The site on this target, a polyketide cyclase from Catellatospora, poses a problem of mixed chemistry. A binder must cover a greasy, largely helical patch of leucines, prolines and aromatic rings while also accommodating the positively charged arginines around it.

Target sequence: MRAQPADVRIAVEIVVNRPVEHVFAYLSDLRHDPHWWGGIHSSRRLTGDGGVGTVYELDATLLRVRHQTTIEVIAQEPPLRQTIRVRTGPLPYTAYYEWTPETPERTRFRLVAEIVAARPWRWFGPLLSPLLSLLARRYFRRVPAILEATLPE

Starting minibinder, 90 residues: MSERLKKTPLRISKTMYKIYKKAGNEELAKAFKKAVKGFENGEYGEDAYKAFIALMYEVFVGGDDDDDDEDEELSESYKEVKEIVKEYLQ

Co-folded model of the target and the binder:
């Protein structure tokens, strides 16, 4: 059953000049998130091998408050799609990952997240979607540089 | 709620409205115009004022990389917002 409708939706898209399998391996494994998402201090697997049912525990600072969040992989079609859902944490969301191989050496990655905003965030509904998308893009734009650094063009 | 807390989100919202209006980003300009009205009219509770400041910090102050926003004009415009947020949090 799908999670309840979200009040806030964000979308991000990046292009990485690497094969889809490489981009999938990096981004689908949330243990890499501290390397590119500045607010995430650590990430570890509590259970699972990376497929459906895998649960990650992330230690992060969000909105100046340090929290632990657990996130479950609830669907996956390697190397093309993954869905994750927050199990516990201050900001419940479901995120849909999609990888599209544009060429054998170039991958488009798209993320859509549906966030259930509670007070006090509901006051700012029209602001949250575009601002959180800006924030996400700022972090996700680091990924191409990280993945492309070993084979400079 | 303190006068500093009341004034800060309003000041930020007005600044952001001007930035996005000048940049031609109608979606964000409209959103910040609505925020200005809400803060002016006292429509929000105190927790919303604090949350707004935290959001502005996360989006515009967090992350200490100086080199990476492709829109250099907007990056310079954000400096005023960054200063307002940093002043409030000190």
């Amino acid at each position: 059953m799908r999670a309840q409708p979200a009040d806030v939706r964000i979308a991000v898209e990046i292009v990485v000049n690497r094969p889809v399998e490489h981009v999938f391996a990096y981004l689908s494994d949330l243990r890499h998130d501290p390397h590119w998402w500045g607010g995430i201090h650590s990430s570890r697997r509590l259970t699972g091998d990376g497929g459906v049912g895998t649960v990650y525990e992330l230690d992060a600072t969000l909105l100046r408050v340090r929290h632990q969040t657990t996130i479950e992989v609830i669907a996956q079609e390697p190397p093309l799609r993954q869905t994750i859902r927050v199990r516990t944490g201050p900001l419940p969301y479901t995120a849909y990952y999609e990888w599209t191989p544009e060429t054998p050496e170039r991958t488009r990655f798209r993320l859509v997240a549906e966030i259930v905003a509670a007070r006090p965030w509901r006051w700012f509904g029209p602001l949250l979607s575009p601002l959180l998308s800006l924030l996400a893009r700022r972090y996700f734009r680091r990924v191409p540089a990280i993945l492309e650094a070993t084979l400079p063009e | 709620m303190s006068e500093r807390l009341k004034k800060t989100p309003l000041r930020i919202s007005k600044t952001m409205y001007k930035i996005y209006k000048k940049a031609g980003n109608e979606e964000l300009a409209k959103a910040f115009k609505k925020a200005v009205k809400g803060f002016e009219n006292g429509e929000y509770g105190e927790d919303a004022y604090k949350a707004f400041i935290a959001l502005m910090y996360e989006v515009f102050v967090g992350g200490d990389d100086d080199d990476d926003d492709e829109d250099e004009e907007l990056s310079e415009s954000y400096k005023e917002v960054k200063e307002i947020v940093k002043e409030y949090l000190q």

Every structure and every shift in binding here is computed, not measured.

At the start, the binder's second and third helices cover the target's stretch from P120 to L131, and the third also reaches the target loop carrying L63 and R64. Each variant changes the baseline, meaning the best binder so far.

## L55V and E58M

Is L55V with E58M something I'd regret ordering? Probably; predicted binding gets worse.

Both changes lie in helix 3. The shorter V55 still meets the target's W121 and L128 but no longer reaches L63 or L131. M58 lies against target L62 and L63, without the hydrogen bonds that E58 makes to the L63 backbone and, through its own backbone, to R138. Either loss could be responsible.

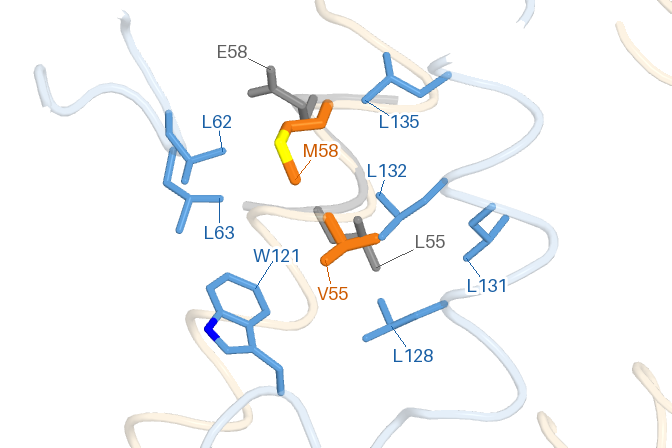
L55V and E58M, with old side chains in gray, new ones in orange and target residues, including L63, W121 and L131, in blue. Each close-up shows one of several predicted models, with close polar atoms joined by dashes; the text counts only contacts that most of the models share.

## Y44D

Claim: the Y44D variant is a better binder than the baseline. Agree or disagree? Disagree; it is predicted to be about equal.

In a binder loop, Y44 rests against the target's W123 and F124. Aspartate gives up F124 but stays against W123 and hydrogen bonds to it. Binder F39 also gains W123, while A51 and L55 lose target P120 and L128, respectively. Gains and losses may cancel, and the baseline stays.

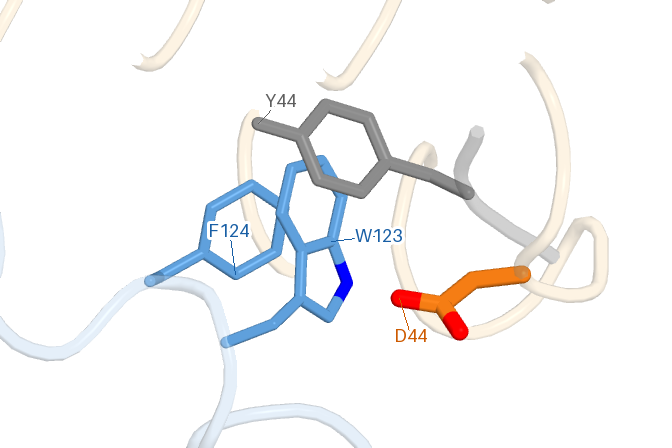
Y44D beside target W123 and F124.

## E58R

Would swapping the baseline for the E58R variant improve our hit? No, it is a predicted setback.

Arginine at this helix 3 position hydrogen bonds to the backbone of target G38, abandoning the links to L63 and R138. A new salt bridge from binder D71 to target R141 apparently does not compensate, which suggests that the hold on L63 matters.

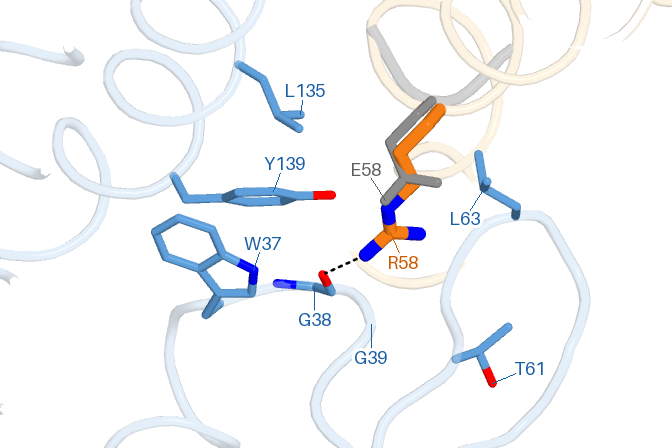
E58R with target residues including G38, L63 and L135.

## A31W

Is the effect of A31W on affinity positive, negative, or null? Negative, by prediction.

A31, in helix 2, sits against the target's P126 and L127. Tryptophan touches the same residues and finds no new partner. Its large ring may be hard to fit where a methyl group already reaches the target.

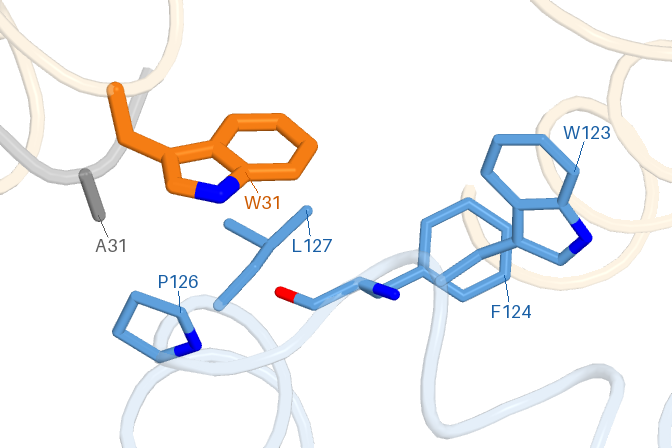
A31W near target P126 and L127.

## D47L

Would I regret ordering D47L, binding-wise? Probably; binding is expected to weaken.

Both aspartate and leucine at this helix 3 position touch target P120, so the contacts do not explain the result. One possibility is that a negative charge suits the neighbourhood of target R119.

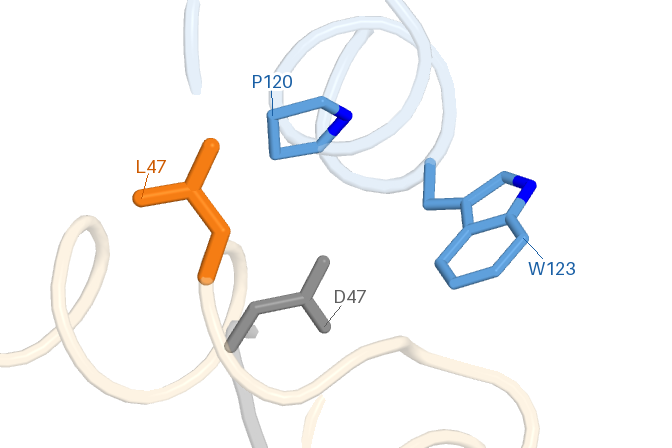
D47L with target P120 and W123.

## K34V and D69V

Claim: K34V with D69V binds better than the baseline. Agree or disagree? Disagree; modelled binding is about the same.

In helix 2, valine loses the lysine's contact with target P126. Loop position 69 has no lasting partner on the target either way. The lysine's contact seems dispensable, but neither change is kept.

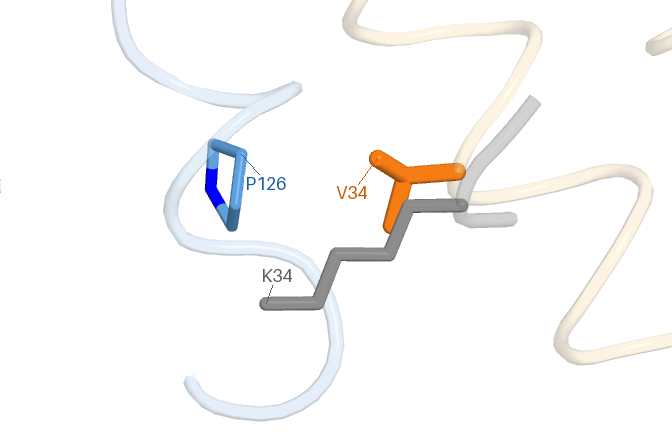
K34V beside target P126.

## P9I and G45D

Would moving to P9I with G45D improve our hit? No, the prediction is a step backward.

Position 9, in helix 1, stays off the interface, and loop position 45 only grazes target W123 before and after. Elsewhere, binder F32 loses target L131. Proline and glycine both strongly influence backbone shape, so an indirect shift is plausible, though neither change can be singled out.

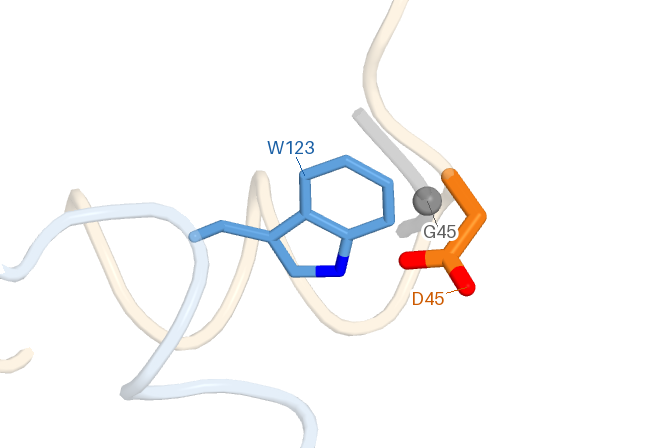
G45D near target W123.

## A31M and A51M

Is the effect of A31M with A51M positive, negative, or null? Negative for computed affinity.

M31 keeps the alanine's partners, target P126 and L127. In helix 3, M51 adds target F124 to P120 and W121. However, binder F52, L55 and Y57 lose target L127, L128 and R64, respectively. The longer side chains may prop the surfaces apart.

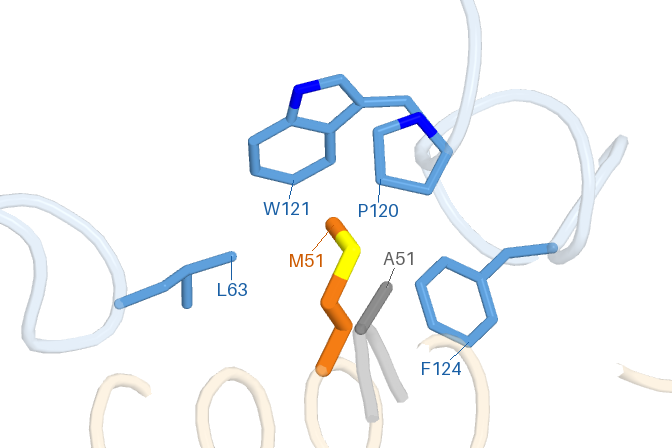
A51M among target L63, P120, W121 and F124.

## A54D

Is A54D an order I'd regret? No, it improves predicted binding.

Like alanine, aspartate at this helix 3 position touches target L63, and binder D47 now gains a hydrogen bond to target W123. The new carboxylate lies near target R64, so charge attraction is a likely contributor. A54D joins the baseline.

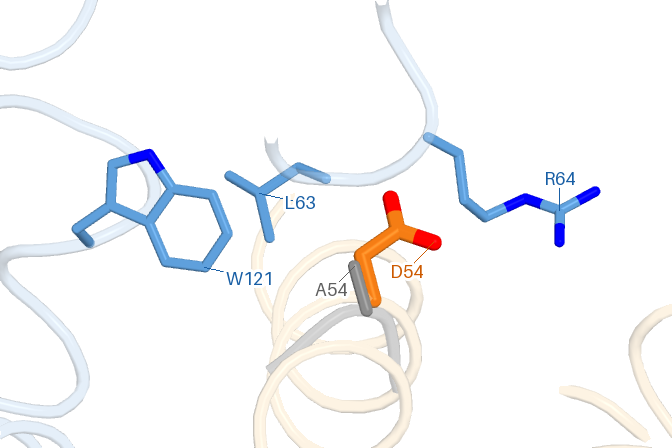
A54D with target L63, R64 and W121.

## A31G and E58T

Claim: adding A31G and E58T makes a better binder. Agree or disagree? Agree, it is predicted to bind better.

In the current baseline, A31 touches target L127, which glycine only brushes. E58 lies against target L62, L63 and L135; threonine keeps just L63, including the hydrogen bond to its backbone. Binder F52 also loses target L127.

These thinner contacts do not explain the gain. Threonine may hold the hydrogen bond with less flexibility to give up, or glycine may ease the fit, but their effects cannot be separated. Both are carried forward with A54D.

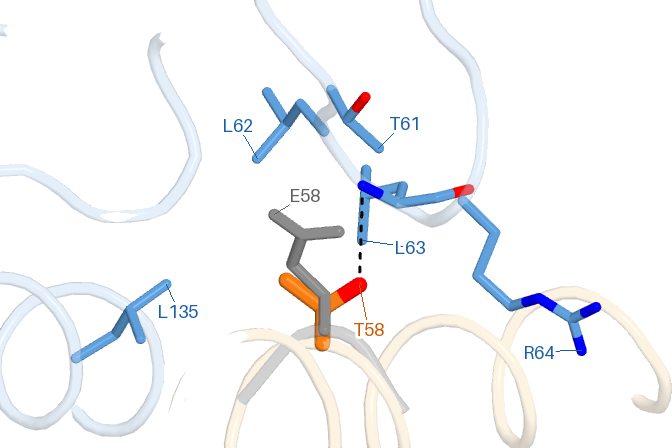
E58T beside target L62, L63, R64 and L135.

## G45P and D67E

Would trading the baseline for G45P with D67E improve our hit? No, it is modelled as a lateral move.

Both are loop changes. Proline settles against target W123, which glycine only skims, while E67 loses the aspartate's salt bridges to target R141 and R142. Binder D47 also loses its hydrogen bond to W123. Added nonpolar contact may offset the polar losses, and the baseline stands.

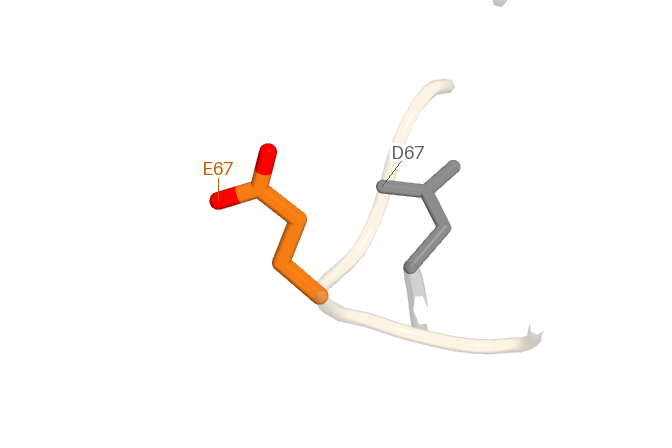
D67E, with the old binder laid onto the new pose and no target residue close enough to draw.

## F60Y

Is the effect of F60Y on affinity positive, negative, or null? Essentially null, as computed.

F60, in helix 3, covers target L131 and L134. Tyrosine retains only L131, while binder D64 gains a salt bridge to target R142. A ring of similar size seems tolerated, but F60 stays.

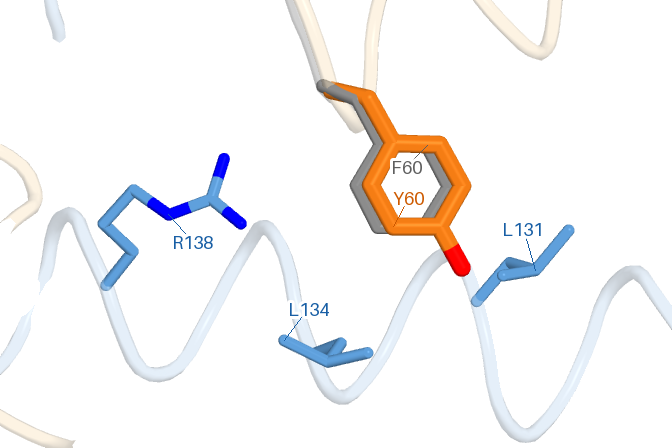
F60Y with target L131, L134 and R138.

## A51L and V59L

Would I regret ordering A51L with V59L? Very probably; predicted binding gets far worse.

Both helix 3 residues keep their partners and add more: L51 reaches target L63 and F124, and L59 reaches L135, as does binder T58. Yet binder D47 loses its salt bridge to target R119 and its hydrogen bond to W123, and binder L55 loses target L128. The extra bulk may unseat the helix. This echoes the variant containing A51M, although neither isolates position 51.

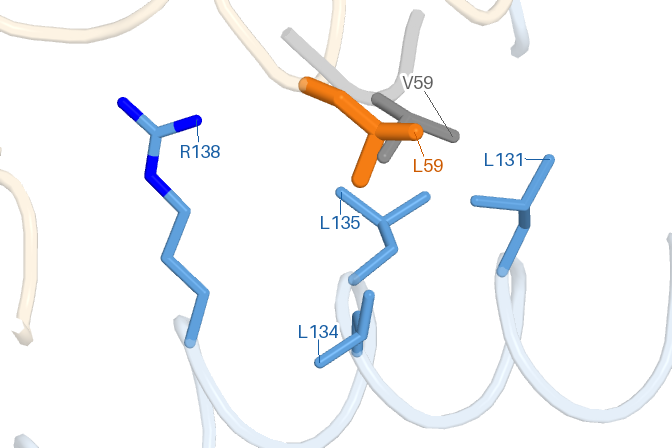
V59L among target L131, L134, L135 and R138.

## Y44F

Claim: the Y44F variant outbinds the baseline. Agree or disagree? Disagree; the two are predicted to be about level.

Phenylalanine in this loop meets target W123 and F124 just as tyrosine does, so the hydroxyl appears to add little. The baseline keeps Y44.

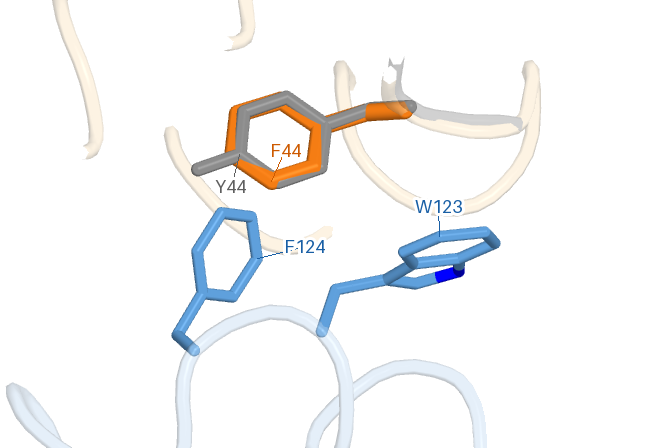
Y44F beside target W123 and F124.

## F60W

Would swapping in F60W improve our hit? No, a setback is expected.

Tryptophan contacts the same target residues as phenylalanine, L131 and L134. At the other end of helix 3, however, binder D47 loses its bonds to target R119 and W123. The larger ring may shift the whole helix.

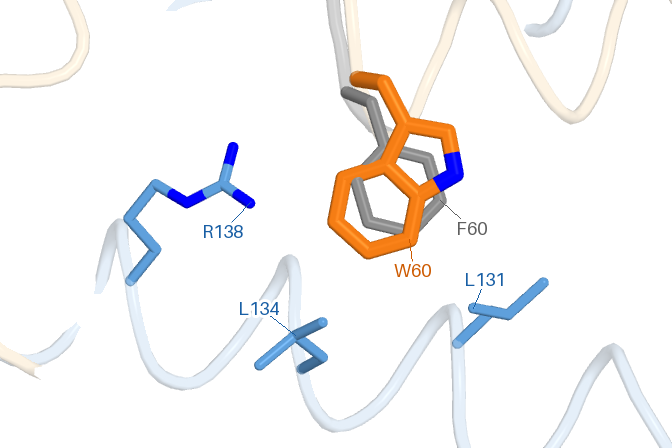
F60W with target L131, L134 and R138.

## What the target asks of a binder

The best design overall carries A31G, A54D and E58T. It is predicted to bind far better than the start, and its interface is modelled with confidence.

Final sequence: MSERLKKTPLRISKTMYKIYKKAGNEELAKGFKKAVKGFENGEYGEDAYKAFIDLMYTVFVGGDDDDDDEDEELSESYKEVKEIVKEYLQ

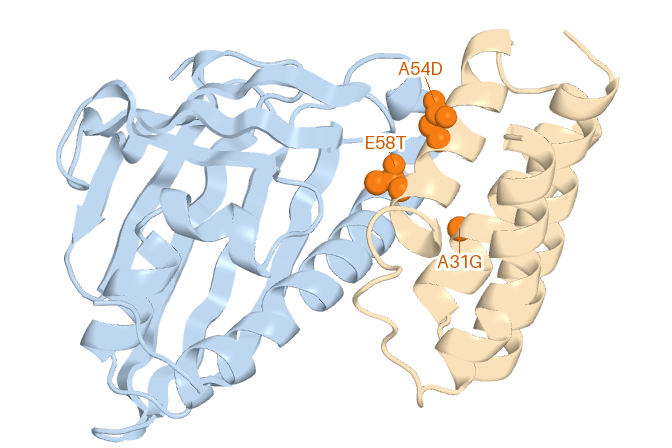
The final complex, with the target in pale blue, the binder in pale orange and the side chains that differ from the start as orange spheres.

The predictions favor a nonpolar centre. Binder L28, F32, L55, V59 and F60 gather around target L131, while binder F39, Y44, A48 and F52 cover target F124. Position 60 accepts phenylalanine or tyrosine, and position 44 tolerates either ring or even aspartate.

Around that centre, they favor acidic side chains facing arginines. In the final model, binder D47 pairs with target R119, D54 with R64, and D67 with R141 and R142. Single changes support aspartate at 47 and 54, while the case for 67 is less clear. Position 58 fares best with a side chain that hydrogen bonds to the backbone of target L63, as threonine does.

The main thing to avoid appears to be added bulk where the surfaces already meet. The predictions favor small residues at 31 and probably 51, and disfavor tryptophan at 60, arginine at 58 and leucine at 47.